The surface this nanobody covers on large ribosomal subunit protein uL22, from a Planctomycetota bacterium, is a stretch of helix and the loop that follows it. Every structure and outcome here is a computed prediction of binding, and none comes from an assay.

The target sequence: MSTGNRAAAKRARNAKPRRTHRFQAEQHNARISPRKVGLVTTMIQGKRVEDALNELSFDNRRASTMVRKVLQSAVANASSIAGLDPMDLKVVHAVANEGFTLKRFHARGRGRGAAILRRNTHITVAVA

The starting nanobody: EVQLVESGGGLVQAGGSLRLSCVASGIGPNLENAAWYRQPPGNERDWVATIQGGRTNYADSVKGRFTVSRDNAKNTLYLQMNSLEPEDTATYYCWDFYNAIWGQGTLVTVSS

Numbering is sequential along each chain, with no antibody scheme. Swaps are always in the binder, and each variant is built on and compared with the baseline, the best design so far.

At the outset, the binder's CDR2 hydrogen-bonds to the target's S79 through T50, and to its N77 and S80 through Q52. In CDR3, F97 rests on target V75 and A76, while framework residues Y37, W47 and W102 cover target P86, G83 and M87, respectively.

For F97->N/N99->D, the prediction is binding much weaker than the baseline's. No reliable pose emerges. A polar amide seems a poor substitute for the ring on target V75 and A76, though the swap at binder N99, which only grazed target R68, may contribute.

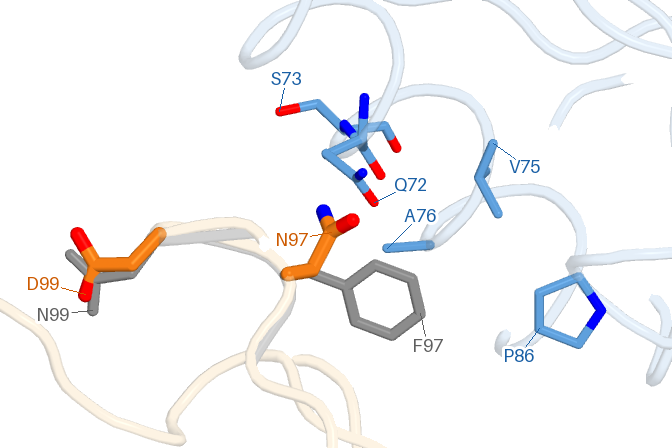
F97->N/N99->D on the baseline pose near target Q72, V75 and A76, with old side chains gray, new ones orange and target residues blue. Here and below, any dashes link polar atoms that lie close in one sampled model; some don't hold up in repeat predictions, and the text doesn't count them.

T50->S/F97->Y/A100->F gives essentially no change in predicted binding. The pose shifts, and binder F100 spreads over a largely hydrophobic patch including target V49, L53, V75, P86 and M87. Binder S50 loses the hydrogen bond to target S79, but Y97 and Y37 each make one. Gains and losses may cancel, and the baseline stands.

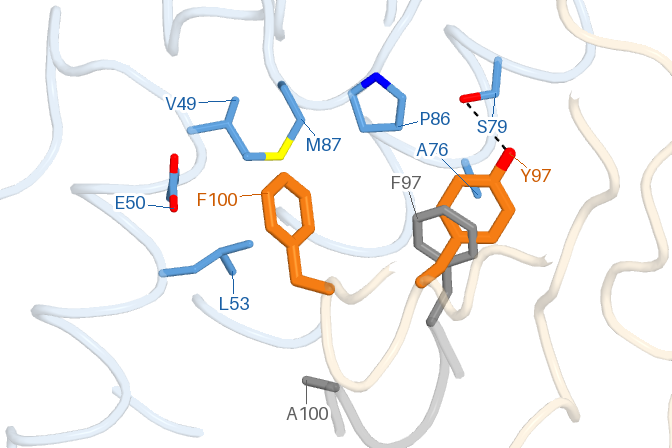
F97->Y/A100->F among target L53, S79, P86 and M87.

Predicted engagement of the target wanes with F97->Y alone. The complex cannot be placed with confidence, so the extra hydroxyl was apparently tolerable only alongside the other swaps and their shifted pose.

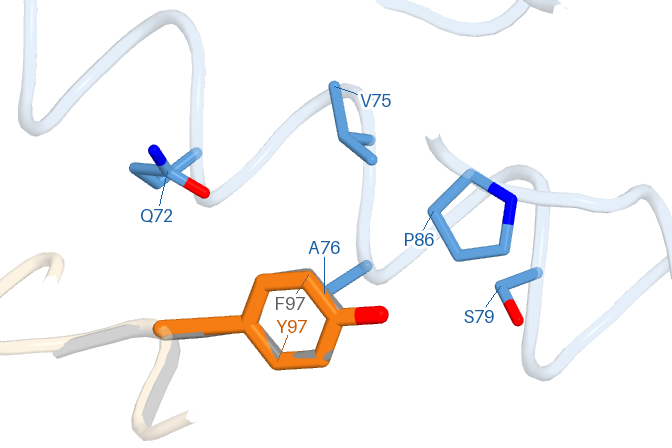
F97->Y on the baseline pose, beside target V75, A76 and S79.

The modeled complex suggests that R55->S/F97->L/A100->G loosens binding. The pose is uncertain. Binder R55 and A100 had only glancing contacts, which makes the lost ring on target V75 and A76 the natural suspect, though it is not isolated here.

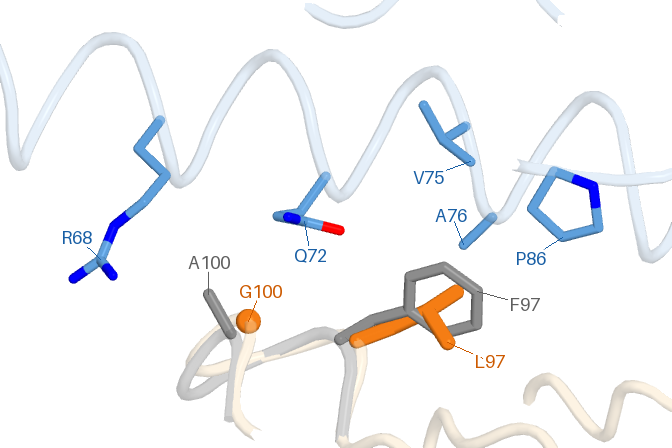
F97->L/A100->G on the baseline pose, near target R68, V75 and A76.

With Q52->R, the computed call is sharply weakened binding. The glutamine lay against target A76 and hydrogen-bonded to N77 and S80. Arginine yields no dependable pose, perhaps because it is too long for that spot and finds no acidic partner there.

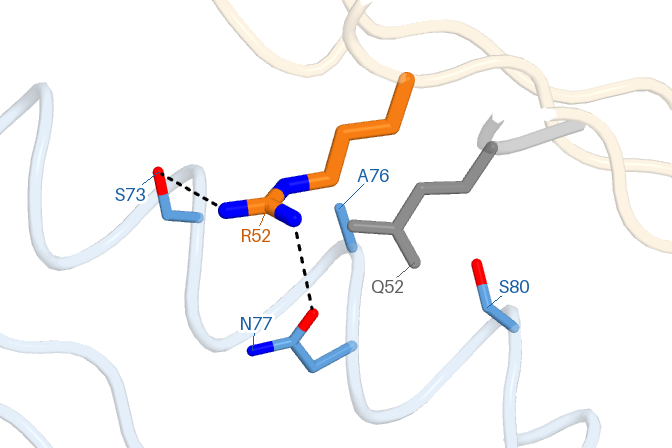
Q52->R beside target A76, N77 and S80.

A100->E makes a worse binder in the prediction. The alanine just brushed target R68, so one might expect a salt bridge, but no convincing pose forms. The cost may lie in bringing a charge close to target L53.

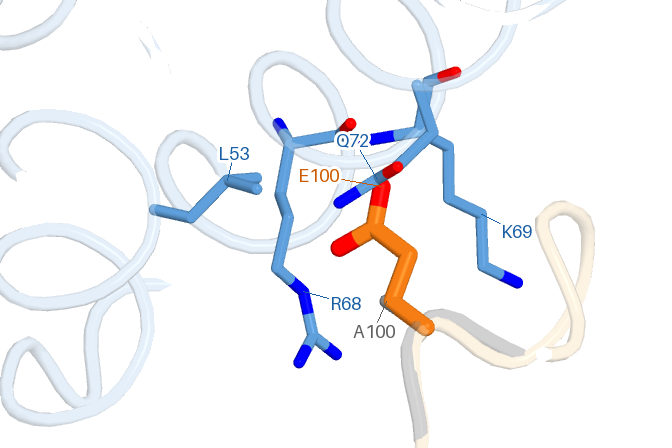
A100->E on the baseline pose, near target L53, R68 and K69.

Modeled engagement falls steeply for F97->L by itself. Leucine is hydrophobic too, yet the pose becomes unreliable, suggesting that target V75 and A76 need the ring's broad, flat face. The earlier triple containing this swap suffered less, for reasons the contacts don't reveal.

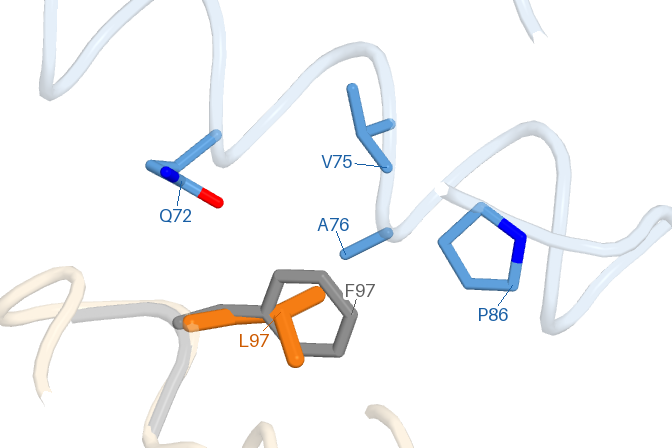
F97->L on the baseline pose, against target V75 and A76.

The model suggests that T50->G/N57->R/Y98->G greatly loosens binding. No trustworthy pose remains. Glycine removes the side chain that hydrogen-bonded to target S79, and two new glycines may make the binder floppier, but the blame cannot be divided.

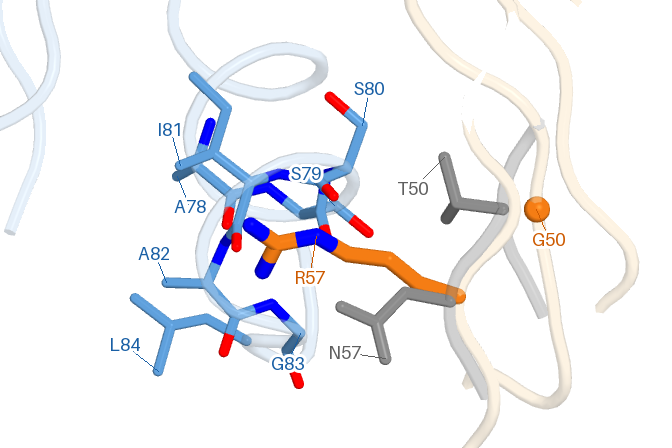
N57->R/T50->G on the baseline pose, along target S79 to L84.

The call for F97->S is weaker predicted binding. Again the pose is unresolved, and a small polar side chain presumably leaves target V75 and A76 uncovered.

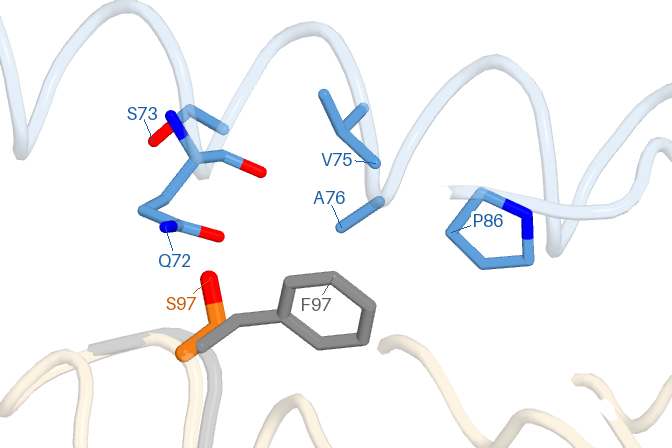
F97->S on the baseline pose, facing target V75 and A76.

Q52->M/R55->I gives a better predicted binder. Binder M52 trades the glutamine's hydrogen bonds for packing on target V75, A76 and S79, and I55 settles against target S80, which the arginine scarcely reached. As the pose shifts, binder T50 loses its hydrogen bond, while Y37 gains bonds to target D85 and the M87 backbone, and N57 to the S79 backbone. Nonpolar cover seems to suit this face of the helix, although neither swap can take sole credit. Both enter the baseline.

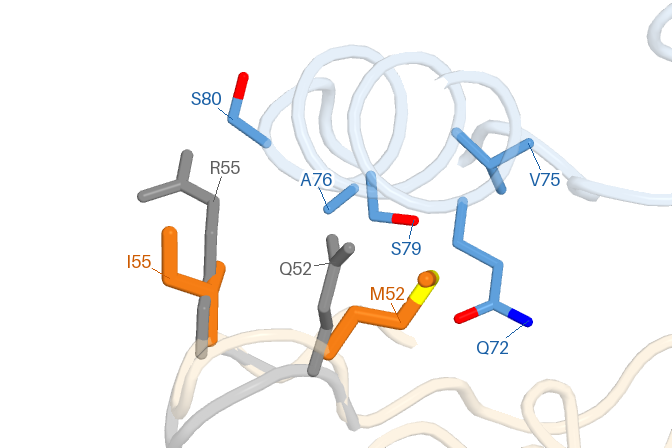
Q52->M/R55->I by target V75, A76, S79 and S80, with the old binder overlaid on the new pose.

Computed engagement drops drastically with M52->L/W95->L. There is no firm pose to inspect. Branched leucine may fit the helix less well than flexible methionine, or the damage may come from removing the tryptophan that lay on target E50 and M87.

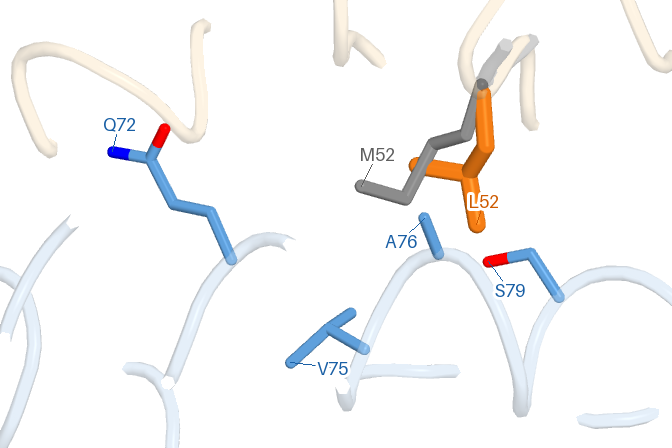
M52->L on the baseline pose, beside target V75, A76 and S79.

The modeled complex suggests that Y98->W tightens binding. The tyrosine only skimmed target R68 and Q72, whereas the tryptophan lies against T65, R68 and K69, and its backbone hydrogen-bonds to R68. A larger ring plausibly makes better use of the long aliphatic stems of arginine and lysine. Binder I55 slips off target S80, but W98 joins the baseline.

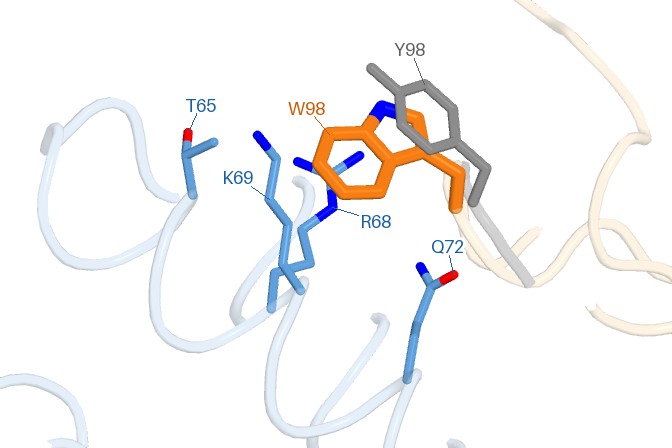
Y98->W among target T65, R68, K69 and Q72.

For N33->F/M52->H/A100->V, the prediction is improved binding. In CDR1, F33 gives up the asparagine's hydrogen bond to target Q72 and covers V75, A76 and S79. Binder H52 packs on target A76 and S79 and hydrogen-bonds to the latter, while V100 touches target L53 and S57, where alanine touched L53 and N54. The pose moves again, bringing binder F97 onto target M87 and W98 onto Q72 and A76, at the cost of a few contacts elsewhere. Gathering rings around the helix's small side chains is a plausible source of the gain, but no swap is isolated. All three are carried forward.

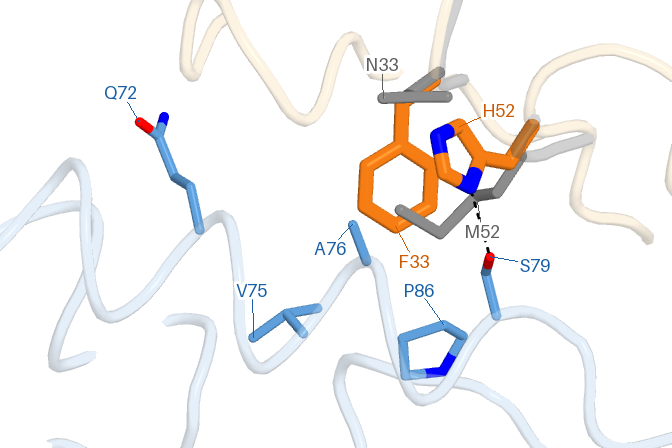
M52->H/N33->F over target V75, A76 and S79, with the old binder overlaid on the new pose.

T50->W/Y58->I/F97->K makes a far worse binder in the model. The pose is no longer credible. Binder T50 and Y58 were marginal contacts, but F97 sat among target V75, P86 and M87, a greasy site where a charge would probably be costly. The bulk of W50 could also interfere.

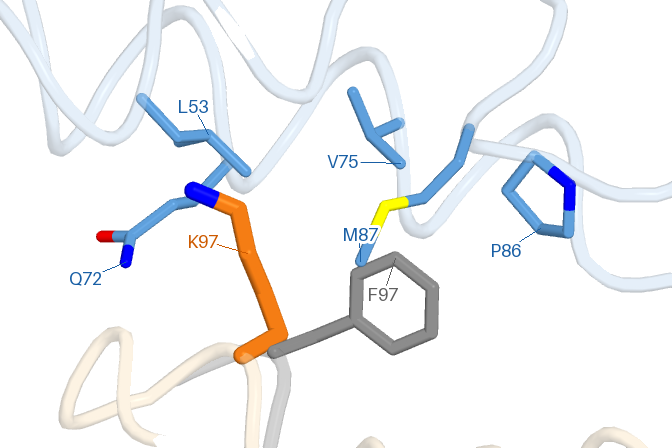
F97->K on the baseline pose, among target V75, P86 and M87.

Predicted engagement wanes severely with N57->W/W98->L/V100->M. In a shifted pose, binder W57 leans on target S79 without the asparagine's bond to its backbone, and L98 hardly reaches target Q72. Binder M100 keeps target L53 and exchanges S57 for R68, while W102 leaves target M87. These scattered losses probably add up.

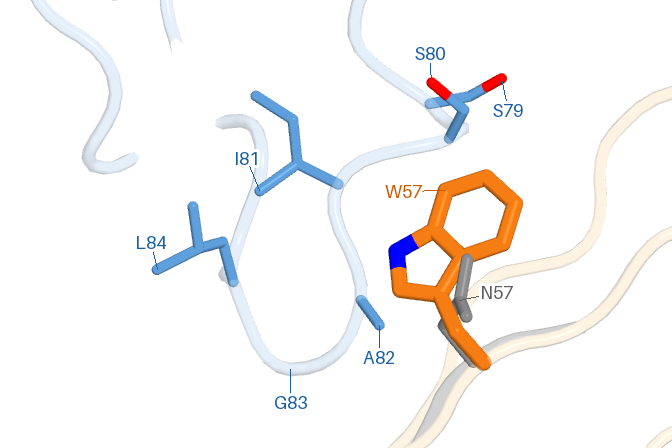
N57->W along target S79 to L84.

The model suggests that N57->T leaves binding about the same. Packing on target S80 replaces the hydrogen bond to the S79 backbone, so that bond appears dispensable. The baseline keeps N57.

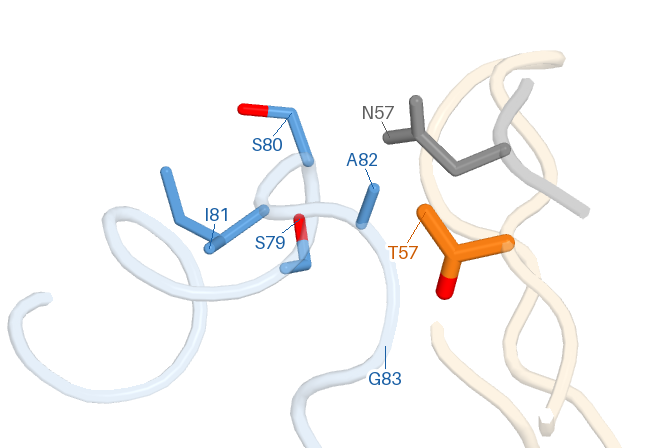
N57->T next to target S79 and S80.

The computed call on E32->D/T56->I/W98->L is little change from the baseline. Binder positions 32 and 56 make no lasting contact before or after. Binder L98 loses target A76 but keeps both the packing and the backbone hydrogen bond with Q72. In this pose the tryptophan seems replaceable, so its removal is unlikely to explain the earlier N57->W/W98->L/V100->M result alone. None of these swaps is kept.

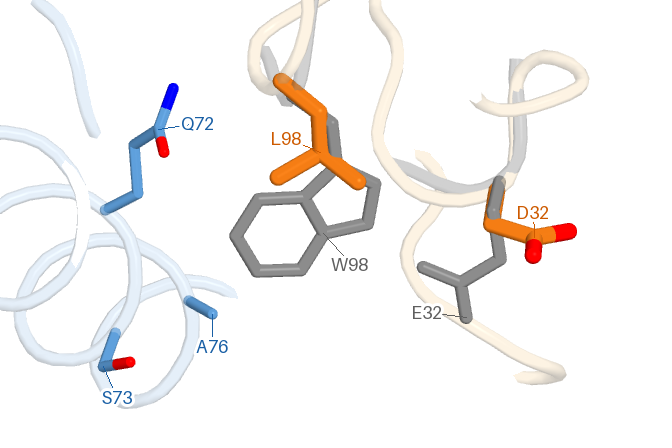
W98->L/E32->D, with target Q72, S73 and A76.

I55->F brings no real change in predicted binding. The isoleucine had returned to target S80, and the phenylalanine makes no stable contact. Binder N57 may compensate by reaching target A82 and the I81 backbone. The baseline retains I55.

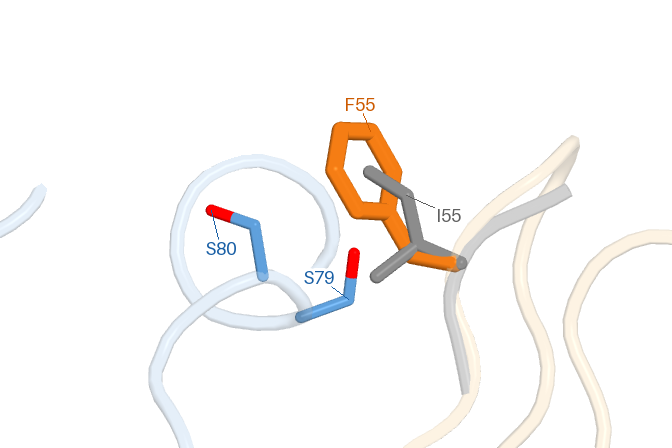
I55->F near target S79 and S80.

Modeled engagement falls sharply with F33->W/F97->L/V100->L. Binder W33 picks up target Q72 and leaves S79, while L97 keeps its backbone bond to Q72 but loses V75, P86 and M87. Binder L100 holds only target L53, and H52 comes off A76 and S79. The lost packing at 97 fits the earlier leucine result, although the other swaps may share the blame.

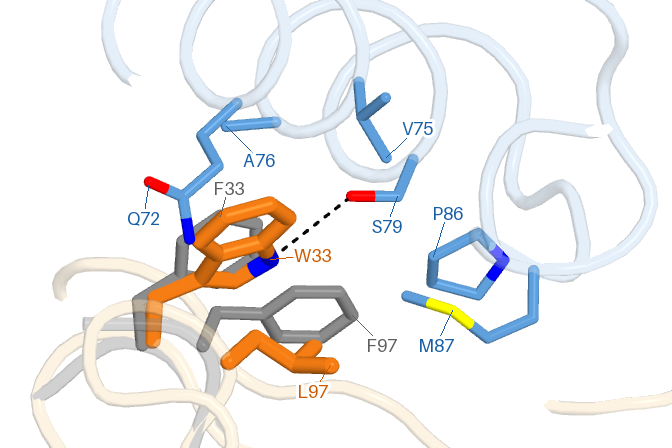
F33->W/F97->L around target V75, A76, P86 and M87, with the old binder overlaid on the new pose.

The best design overall carries N33->F/Q52->H/R55->I/Y98->W/A100->V. It is predicted to bind far better than the starting nanobody, with a confidently modeled interface.

Its sequence: EVQLVESGGGLVQAGGSLRLSCVASGIGPNLEFAAWYRQPPGNERDWVATIHGGITNYADSVKGRFTVSRDNAKNTLYLQMNSLEPEDTATYYCWDFWNVIWGQGTLVTVSS

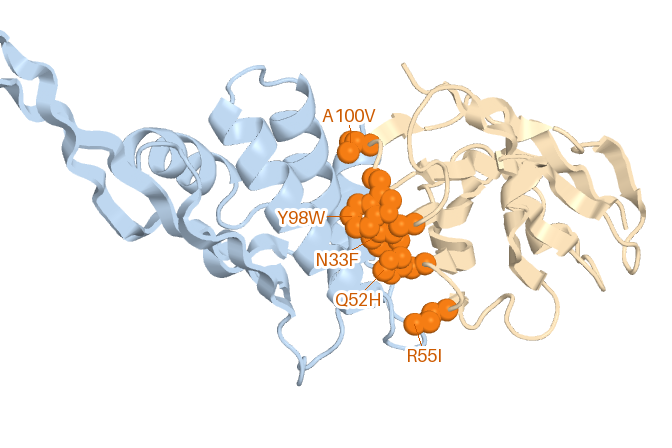
The final complex, with the target pale blue, the binder pale orange and side chains that differ from the start as orange spheres.

The predictions favor, above all, a binder that covers the target's V75, A76, P86 and M87 with hydrophobic, largely aromatic side chains. Phenylalanine at binder 97 is the best-supported requirement, since every single swap there lowers predicted binding. Beside it, the favored combination places a ring at 33 over target V75 and A76, and a histidine at 52 that both packs on and hydrogen-bonds to target S79. Binder 98 supplies packing and a backbone bond at target Q72; tryptophan helps in the earlier pose, though leucine can serve in the final one. At 100, a nonpolar residue such as valine suits target L53.

Around this center, the binder's W95 and W102 lie on target M87, Y37 hydrogen-bonds to target D85, W47 covers target G83 to D85, and R45 forms a salt bridge with target E50, albeit close to the like-charged R48. None of these is tested alone. Binder positions 32, 55, 56 and 57 accept at least some variation. What the predictions disfavor is losing the ring at 97, putting arginine at 52 or glutamate at 100, and, less certainly, shrinking W95 or enlarging 33, 50 or 57 to tryptophan.